# Shaping a minibinder against a RimI-like acetylase

Our target was a bacterial enzyme annotated as resembling RimI, the acetylase of ribosomal protein S18.

Target sequence: MSSSATNFRIEPLGDHDRSGFACEAAPLERYLKEQAGQEGRKGVAATFLLLTDDDLIAGFYTLSSTNIRTDDLSAELVKKLKLPRYQHLPATLLGRLARDTSFRGQGIGELLLLDALKRAHRHSKEIASIAVIVDAKDQRAVRFYKDFGFEEFADSKDRLFIRMDTIGKLGLPLQGDAR

Its site combined hydrophobic side chains on neighbouring helices with charged residues and exposed loop backbone. Facing it, we had a 74-residue minibinder with two helices and an aspartate-rich tail.

Starting binder: NREEFERNYRRARRLLIKYLRKIESSDIGSEEWQYYFSRYLKYLKRVLKLLRDKDKGGDDDDDDDDDDDYDLFQ

Predicted starting complex, target first:
Amino acid sequence: MSSSATNFRIEPLGDHDRSGFACEAAPLERYLKEQAGQEGRKGVAATFLLLTDDDLIAGFYTLSSTNIRTDDLSAELVKKLKLPRYQHLPATLLGRLARDTSFRGQGIGELLLLDALKRAHRHSKEIASIAVIVDAKDQRAVRFYKDFGFEEFADSKDRLFIRMDTIGKLGLPLQGDAR
Amino acid sequence: NREEFERNYRRARRLLIKYLRKIESSDIGSEEWQYYFSRYLKYLKRVLKLLRDKDKGGDDDDDDDDDDDYDLFQ
Repeated sequence: MSSSATNFRIEPLGDHDRSGFACEAAPLERYLKEQAGQEGRKGVAATFLLLTDDDLIAGFYTLSSTNIRTDDLSAELVKKLKLPRYQHLPATLLGRLARDTSFRGQGIGELLLLDALKRAHRHSKEIASIAVIVDAKDQRAVRFYKDFGFEEFADSKDRLFIRMDTIGKLGLPLQGDAR
Repeated sequence: NREEFERNYRRARRLLIKYLRKIESSDIGSEEWQYYFSRYLKYLKRVLKLLRDKDKGGDDDDDDDDDDDYDLFQ
């Protein structure tokens, strides 16, 4: 009875057993196992898990508050969006995005990214945020984010953002709502 | 032109919403869900490409493959 399909849900990190999580990036694996709990309790970053029916962790992402220096946006974009002339604008950091190695080829990374964007967009209606930001570790990650509408900052190729108004135009799936 | 963009955008968005509704009516992670999710991603990327092309006003037709075998991380 080997099924490639498994039902998933998304939950905020709580008392979950994280010991079985394995990903190819050792820092991300160690983060989930050793740091995510305390960072959540201290308000540094919120962690969200993609779980199977058997409570295996298929992947996770983190969200936290950040800001954008307006000077890091292209002058054309600032003008087009009629952004105020503040030096800093509120934003949301998607700081980590990881998938367990046992779950390759199932669209897990895409699912996690889309859920993160949906959650960030929903919360931006209560705590203002103009964009979601990522720091891509290599060019493969840059291409992945660009395929989902992320744009480069004016003077950085490894830091990218997607505007909340772009996110709002996407029909994002309903998933992982614990309630 | 603007009318062509609106027509293509409406068509792509209609398909995007179609598969979104099929995803919502299926168990997340099931084989049925995975099929609908792959279709949804196709049309999501098409909508994003149309929005990007409108912003740039140029013809940027570099639809590479549907390589979904990423190791995602930060």

The binder's second helix lay across the target's Glu110, Leu111, Leu114 and Phe148, while its first helix followed the target from Lys169 to Leu174. Every structure and binding effect here was predicted by computer, and none was measured. Each step mutated the current lead, the best design up to that point, and was compared with it.

## Step 1: Asp69Val

We began in the binder's tail, where Asp69 grazed the target's Arg104. With valine there, predicted binding was unchanged. The pose moved and valine found no lasting partner, suggesting that the aspartate had contributed little. The starting design remained the current lead.

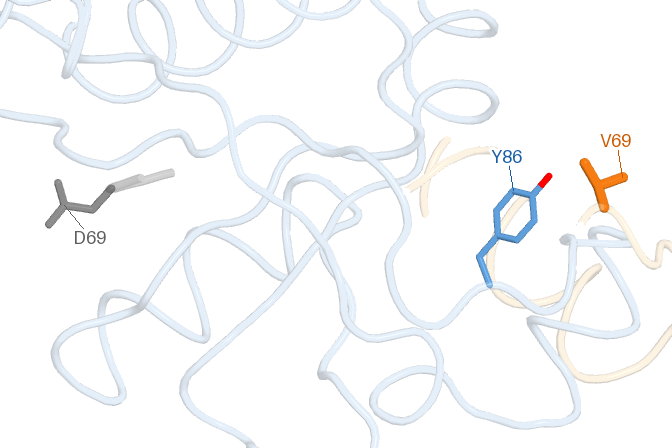
Asp69Val near target Tyr86, with the old binder laid onto the new pose, the old side chain gray, the new one orange and target residues blue. Only one of the repeated predictions is pictured each time, with dashes for its possible hydrogen bonds; the text goes by what most predictions agree on, which may be fewer bonds.

## Step 2: Tyr9Phe

On the binder's first helix, Tyr9 brushed the target's Lys169, and this mutation removed its hydroxyl. The score showed no real difference, so tyrosine stayed. Phenylalanine made no steady contact, while binder Asp71 settled against target Glu24. The hydroxyl seemed dispensable in this design.

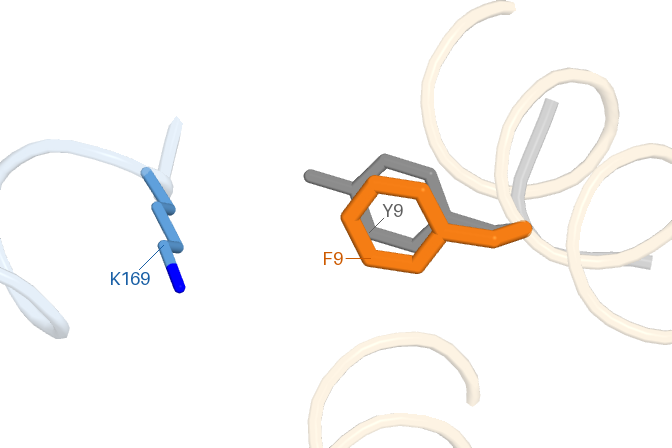
Tyr9Phe beside target Lys169.

## Step 3: Gln34Arg

Gln34, on the binder's second helix, lightly touched target Ala5 and Gln106. Arginine left predicted binding unchanged and was not kept. It only skimmed target Thr6, Phe8 and Gln106, none of which offered a negative charge to pair with.

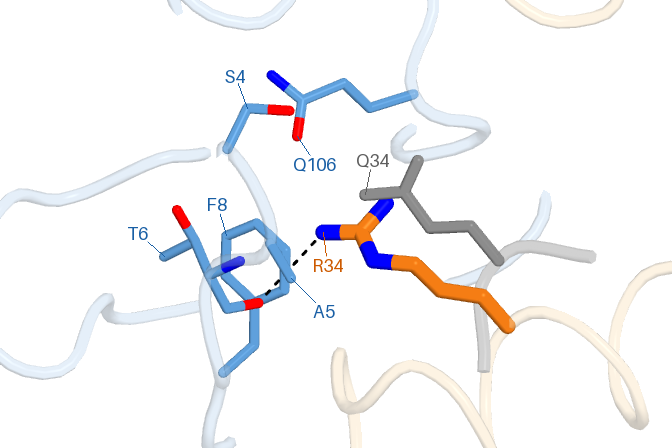
Gln34Arg with target Ala5, Thr6, Phe8 and Gln106.

## Step 4: Ile17Val

Next came a first-helix isoleucine with only a glancing contact to target Gly171. The valine variant was level with the current lead by the score and was set aside. The pose shifted and the contact faded, so isoleucine's extra carbon had probably been doing little.

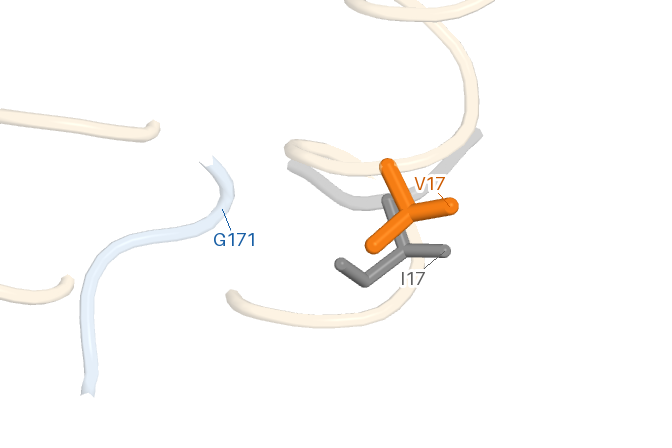
Ile17Val near target Gly171.

## Step 5: Asp62Asn/Asp68Glu/Leu72Phe

These three mutations all lay in the binder's tail. Asp62 had no regular partner, Asp68 grazed target Glu110, and Leu72 rested on target Leu97. Predicted binding was essentially unchanged, and none was retained. All three replacements lacked steady contacts, hinting that the tail's hold on Leu97 was not worth much.

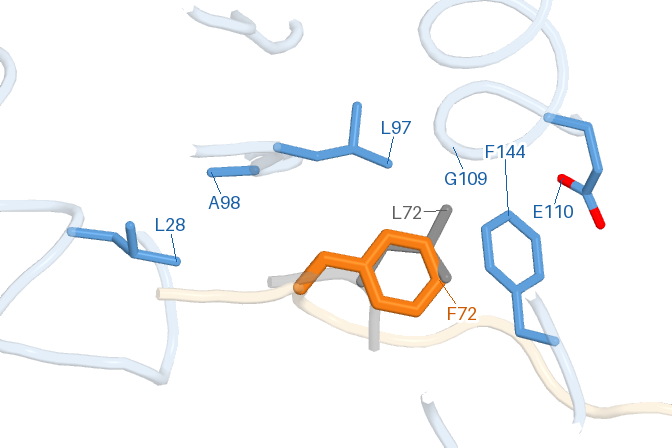
Leu72Phe with target Leu28, Leu97, Glu110 and Phe144.

## Step 6: Glu24Thr/Asp71Trp

The binder's Glu24, on the first helix, leaned on target Leu174. In the tail, Asp71 sat near the target's own Glu24, a pairing of like charges. The double mutant was inferior by the score and was dropped. It could not be placed on the target with confidence, so we had no reliable contacts to explain the loss or to assign it to either mutation.

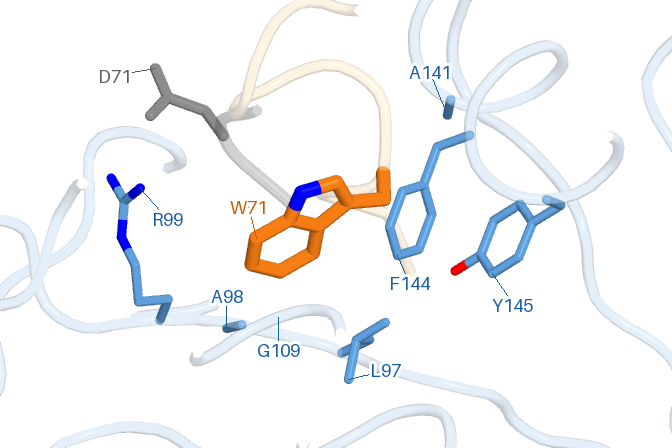
Asp71Trp, laid onto the earlier design's pose, with target Leu97, Arg99, Phe144 and Tyr145.

## Step 7: Ile28Met/Leu48Ala

Ile28, in the loop between the binder's helices, lay against target Phe8 and shared a backbone hydrogen bond with it. Leu48, on the second helix, contacted target Phe148, Gly149 and Leu170. Predicted binding improved, and this variant became the current lead.

Met28 kept both interactions with Phe8 and also reached target Leu111, while Ala48 retained only Phe148. Binder Lys45 now met target Asp147, and binder Arg52 hydrogen-bonded to the backbone of target Lys146, although binder Leu44 lost Leu170. Flexible methionine may have fitted the hydrophobic surface better, or small alanine may have let the helix settle closer. The pair could not tell us which.

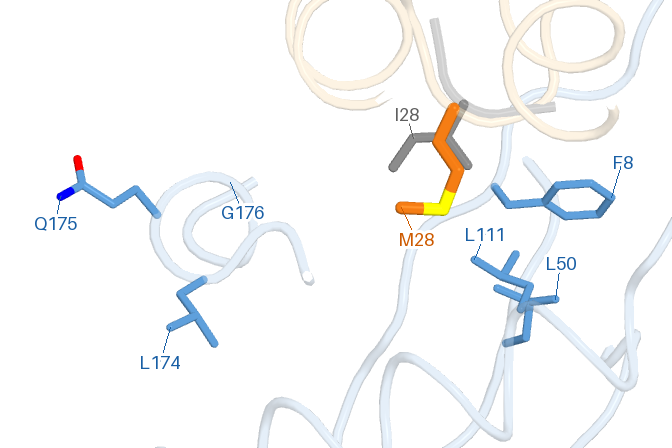
Ile28Met with target Phe8, Leu50, Leu111 and Leu174.

## Step 8: Leu16Trp/Gln74Tyr

On the binder's first helix, Leu16 brushed target Leu170 and Gly171. The terminal Gln74 loosely touched several target residues, including Arg96, Leu97 and Tyr145. With aromatics at both positions, predicted binding was reduced, and neither was kept.

Trp16 lay on Leu170, Tyr74 found target Pro27, and binder Lys45 formed a salt bridge with target Glu110. But the pose moved: binder Arg13 and Tyr40 lost hydrogen bonds to the backbone of target Lys169 and Gly171, respectively, and binder Leu51 left Lys169. The added bulk may have disturbed more than it contributed.

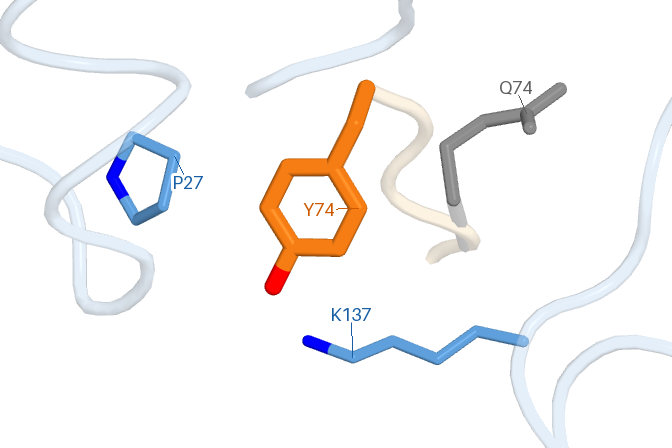
Gln74Tyr with target Pro27 and Lys137, the old binder laid onto the new pose.

## Step 9: Leu16Ser/Glu31Tyr

Binder Leu16, still at the edge of target Leu170 and Gly171, was changed along with second-helix Glu31, which skimmed target Ser3 and Ala5. The score came out about even, and the current lead stood.

Neither new residue held a contact. In a shifted pose, binder Tyr9 bonded to the backbone of target Lys169 and binder Leu44 reached target Leu172, while binder Met28 lost its backbone bond to Phe8 and its contact with Leu111. Gains and losses perhaps cancelled.

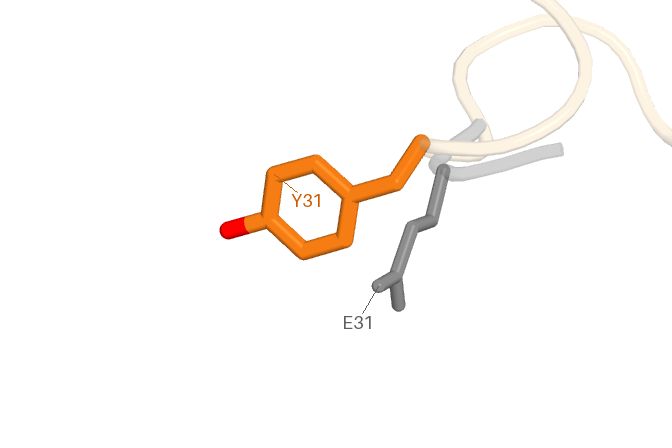
Glu31Tyr, with the old binder laid onto the new pose and no target residue near enough to draw.

## Step 10: Leu16Glu/Phe73Asp/Gln74Asp

Here three binder positions became acidic. Leu16 had its light contact with target Leu170 and Gly171, Phe73 lay against target Leu97, Gly109 and Phe144, and Gln74 had only fleeting contacts. This variant was superior by the score and took over as the current lead.

Glu16 rested against Gly171 and hydrogen-bonded to its backbone, as tryptophan and serine had not. A carboxylate on a long side chain is well suited to reaching an exposed backbone NH. Both new aspartates stayed off the target. As the pose shifted, binder Val47, Leu51 and Arg52 gained target Leu170, Thr166 and Glu151, respectively, though Met28 and Phe37 each gave up some contact. The new hydrogen bond, the release of the tail, or both could have been responsible.

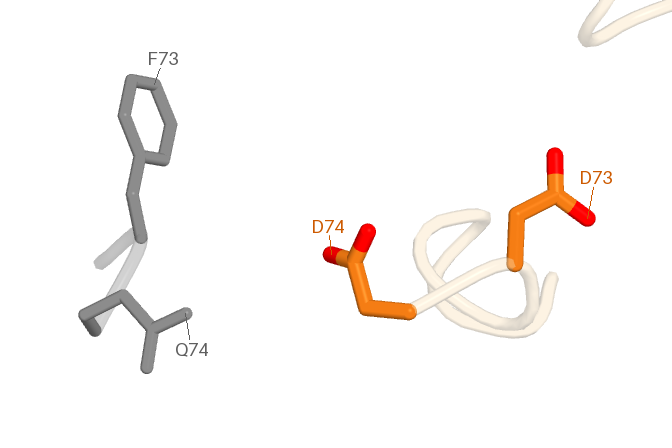
Phe73Asp/Gln74Asp, with the old binder laid onto the new pose and no target residue near enough to draw.

## Step 11: Met28Phe/Gly29Ala

Back in the binder's connecting loop, Met28 now lay on target Asn7 and Phe8, and Gly29 had no steady partner. Predicted binding was unchanged, so both original residues stayed. Phe28 added target Ile108 and Ala29 grazed target Gln106, but the pose moved and binder Glu16, Leu51 and Arg52 lost packing. A better fit at one end may have been paid for at the other.

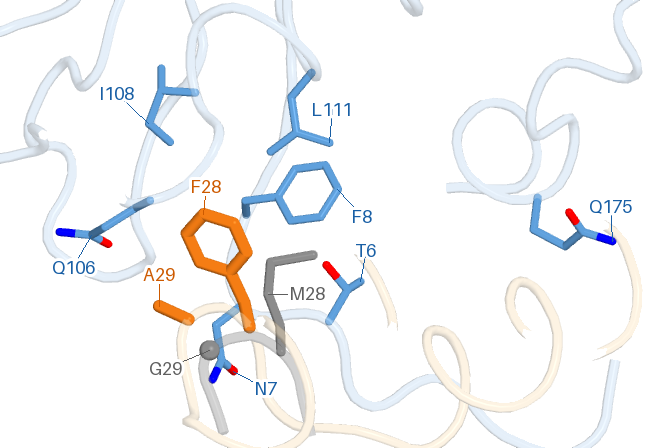
Met28Phe/Gly29Ala with target Asn7, Phe8, Gln106 and Ile108.

## Step 12: Val47Gln

Val47, on the binder's second helix, sat against target Leu170. Glutamine was inferior by the score, and valine was retained. The new side chain only brushed target Lys169 and Leu170, and binder Leu51 lost Thr166. Gains elsewhere, including a salt bridge from binder Asp55 to target Lys80, did not compensate. A polar amide was probably a poor substitute for a compact hydrophobic group facing leucine.

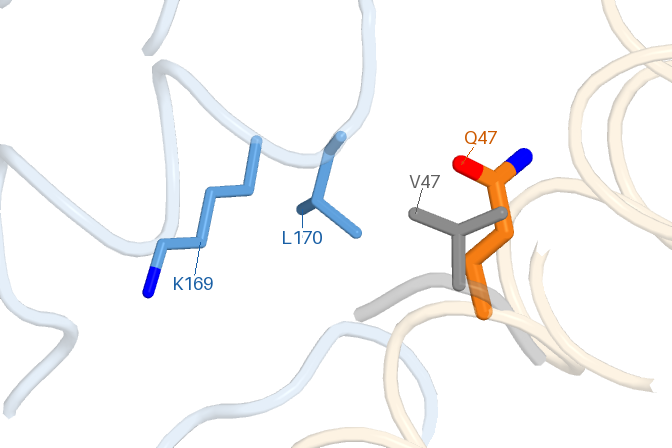
Val47Gln with target Lys169 and Leu170.

## Step 13: Leu41Phe

Midway along the same helix, binder Leu41 fitted against target Glu110 and Phe148. Predicted binding was sharply reduced by phenylalanine, and the mutation was discarded. The ring contacted Glu110 and target Leu114 but no longer Phe148, the pose shifted, and binder Phe37 lost Glu110. Both residues are hydrophobic, so the likely problem was shape: a broad, rigid ring did not fit where leucine had.

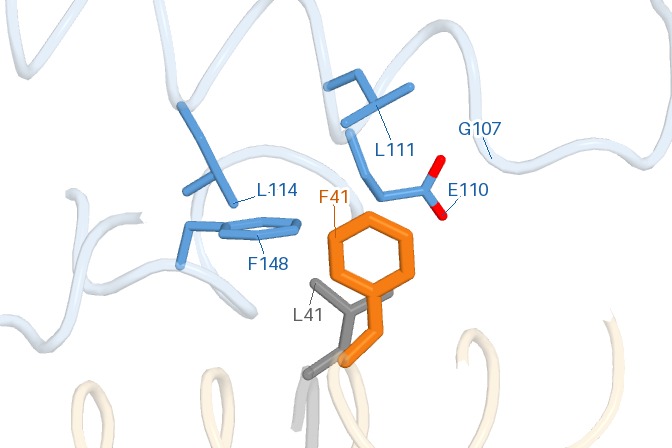
Leu41Phe with target Glu110, Leu111, Leu114 and Phe148.

## Step 14: Leu20Phe/Leu44Phe/Leu51Tyr

Three binder leucines became aromatic together. First-helix Leu20 had contacted target Leu172 and Pro173. On the second helix, Leu44 had met target Leu114, Phe148 and Leu170, and Leu51 had met Thr166 and Lys169. The variant proved inferior by the score and went no further.

Phe44 kept its partners and Tyr51 added Leu170, but Phe20 only skimmed target Pro173 and Gln175. The pose moved, and binder Glu16 lost its hold on Gly171. The rings may have crowded the interface, though no single one could be blamed.

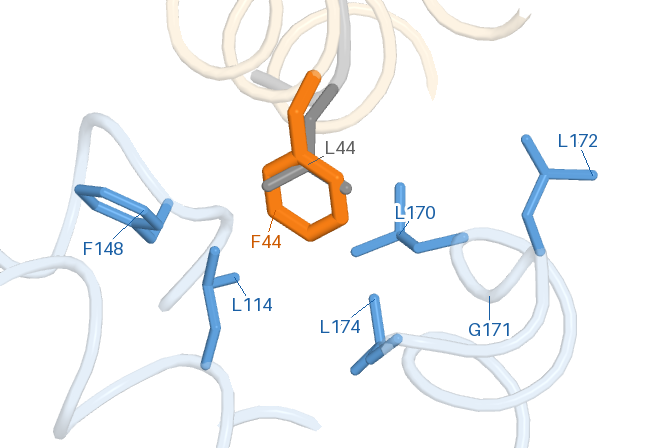
Leu44Phe with target Leu114, Phe148, Leu170 and Leu172.

## Step 15: Arg13Ala

Arg13, on the binder's first helix, hydrogen-bonded to the backbone of target Lys169. Cutting it back to alanine improved predicted binding and gave us a new current lead.

Ala13 had no steady contact. In the shifted pose, binder Asp55 formed a salt bridge with target Lys80, while binder Tyr40 left Leu114. These contacts did not fully explain the gain, since the same bridge had appeared with Val47Gln. Perhaps holding a long, positive side chain near a lysine had cost more than its hydrogen bond returned.

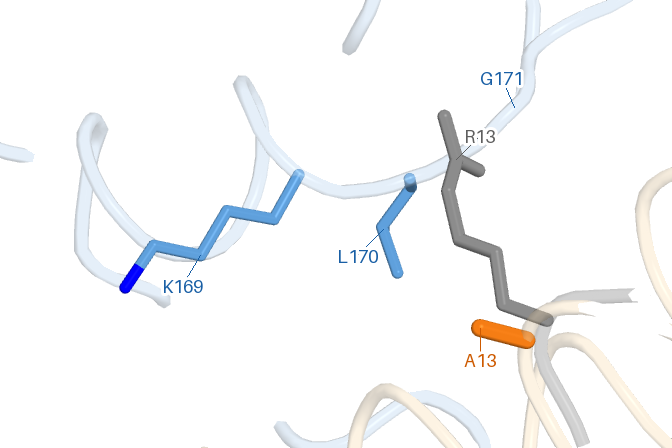
Arg13Ala with target Lys169, Leu170 and Gly171.

## Step 16: Ile17Leu/Tyr40His/Asp55Glu

Binder Ile17 still grazed target Gly171. On the second helix, Tyr40 bonded to the backbone of Gly171 and lay against it and Pro173, while Asp55 paired with target Lys80. Together, the mutations reduced predicted binding and were not adopted.

Leu17 had no steady partner. His40 kept the hydrogen bond but lost Pro173, and Glu55 bridged to both Lys80 and target Arg163. The pose shifted, with binder Met28, Val47 and Leu51 each losing a contact. Lost packing plausibly outweighed the extra salt bridge, although the mutations were not separated.

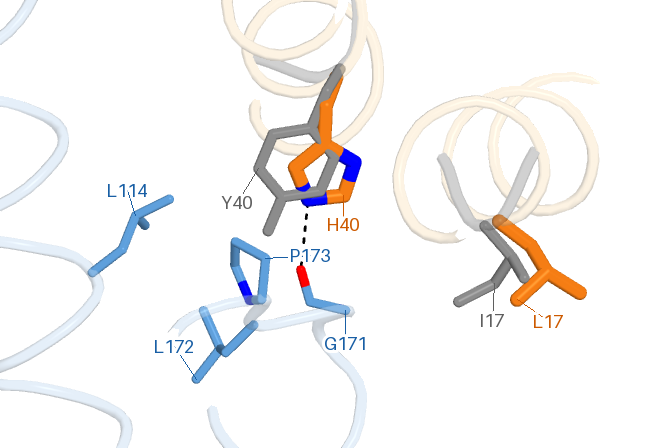
Ile17Leu/Tyr40His with target Leu114, Gly171, Leu172 and Pro173.

## Step 17: Leu20Gly/Gln34Asn

Binder Leu20 covered target Gly171, Leu172 and Pro173, whereas Gln34 by now had no regular contact. The pair was inferior by the score, leaving the current lead in place.

Neither replacement engaged the target. The pose moved, and binder Arg52 lost a hydrogen bond to the backbone of target Phe150, though binder Lys49 gained a salt bridge with Asp147. Glycine was the likelier cause, since it removed a packing side chain and tends to destabilize helices, but it was not tested alone.

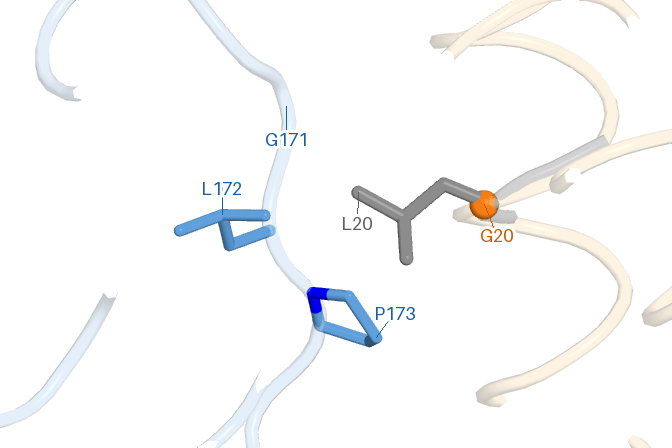
Leu20Gly with target Gly171, Leu172 and Pro173.

## The resulting design

The best design came from step 15 and carried Arg13Ala/Leu16Glu/Ile28Met/Leu48Ala/Phe73Asp/Gln74Asp. It was far superior to the start by the score, with a confidently predicted interface.

Final binder: NREEFERNYRRAARLEIKYLRKIESSDMGSEEWQYYFSRYLKYLKRVAKLLRDKDKGGDDDDDDDDDDDYDLDD

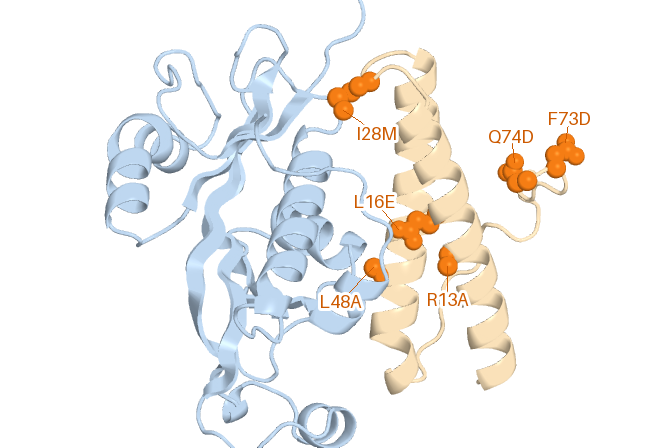
The final complex, with the target pale blue, the binder pale orange and side chains that differ from the start as orange spheres.

## What this target wants

The predictions favored a hydrophobic face on the binder's second helix. Aromatic Trp33 and Phe37 covered target Leu111, aliphatic Leu41 and Leu44 met Phe148, Val47 met Leu170, and Leu51 lay on Thr166 and Lys169. The clearest single-mutation lessons were to keep leucine's shape at binder position 41 and a nonpolar side chain at 47.

Around that face, the favored design engaged exposed target backbone, with binder Glu16 and Tyr40 bonding to Gly171 and Arg52 bonding to Lys146 and Phe150. Binder Leu20 covered the loop around Pro173, Met28 rested on Phe8, and acidic Asp55 paired with Lys80. Small alanine was preferred at binder position 13 and accommodated at 48, and the tail needed no steady contact.

The predictions argued against phenylalanine at binder position 41, glutamine at 47 and arginine at 13. Less certainly, because the evidence came from combined mutations, they disfavored crowding the interface with aromatics or giving up the packing of Leu20 and Tyr40.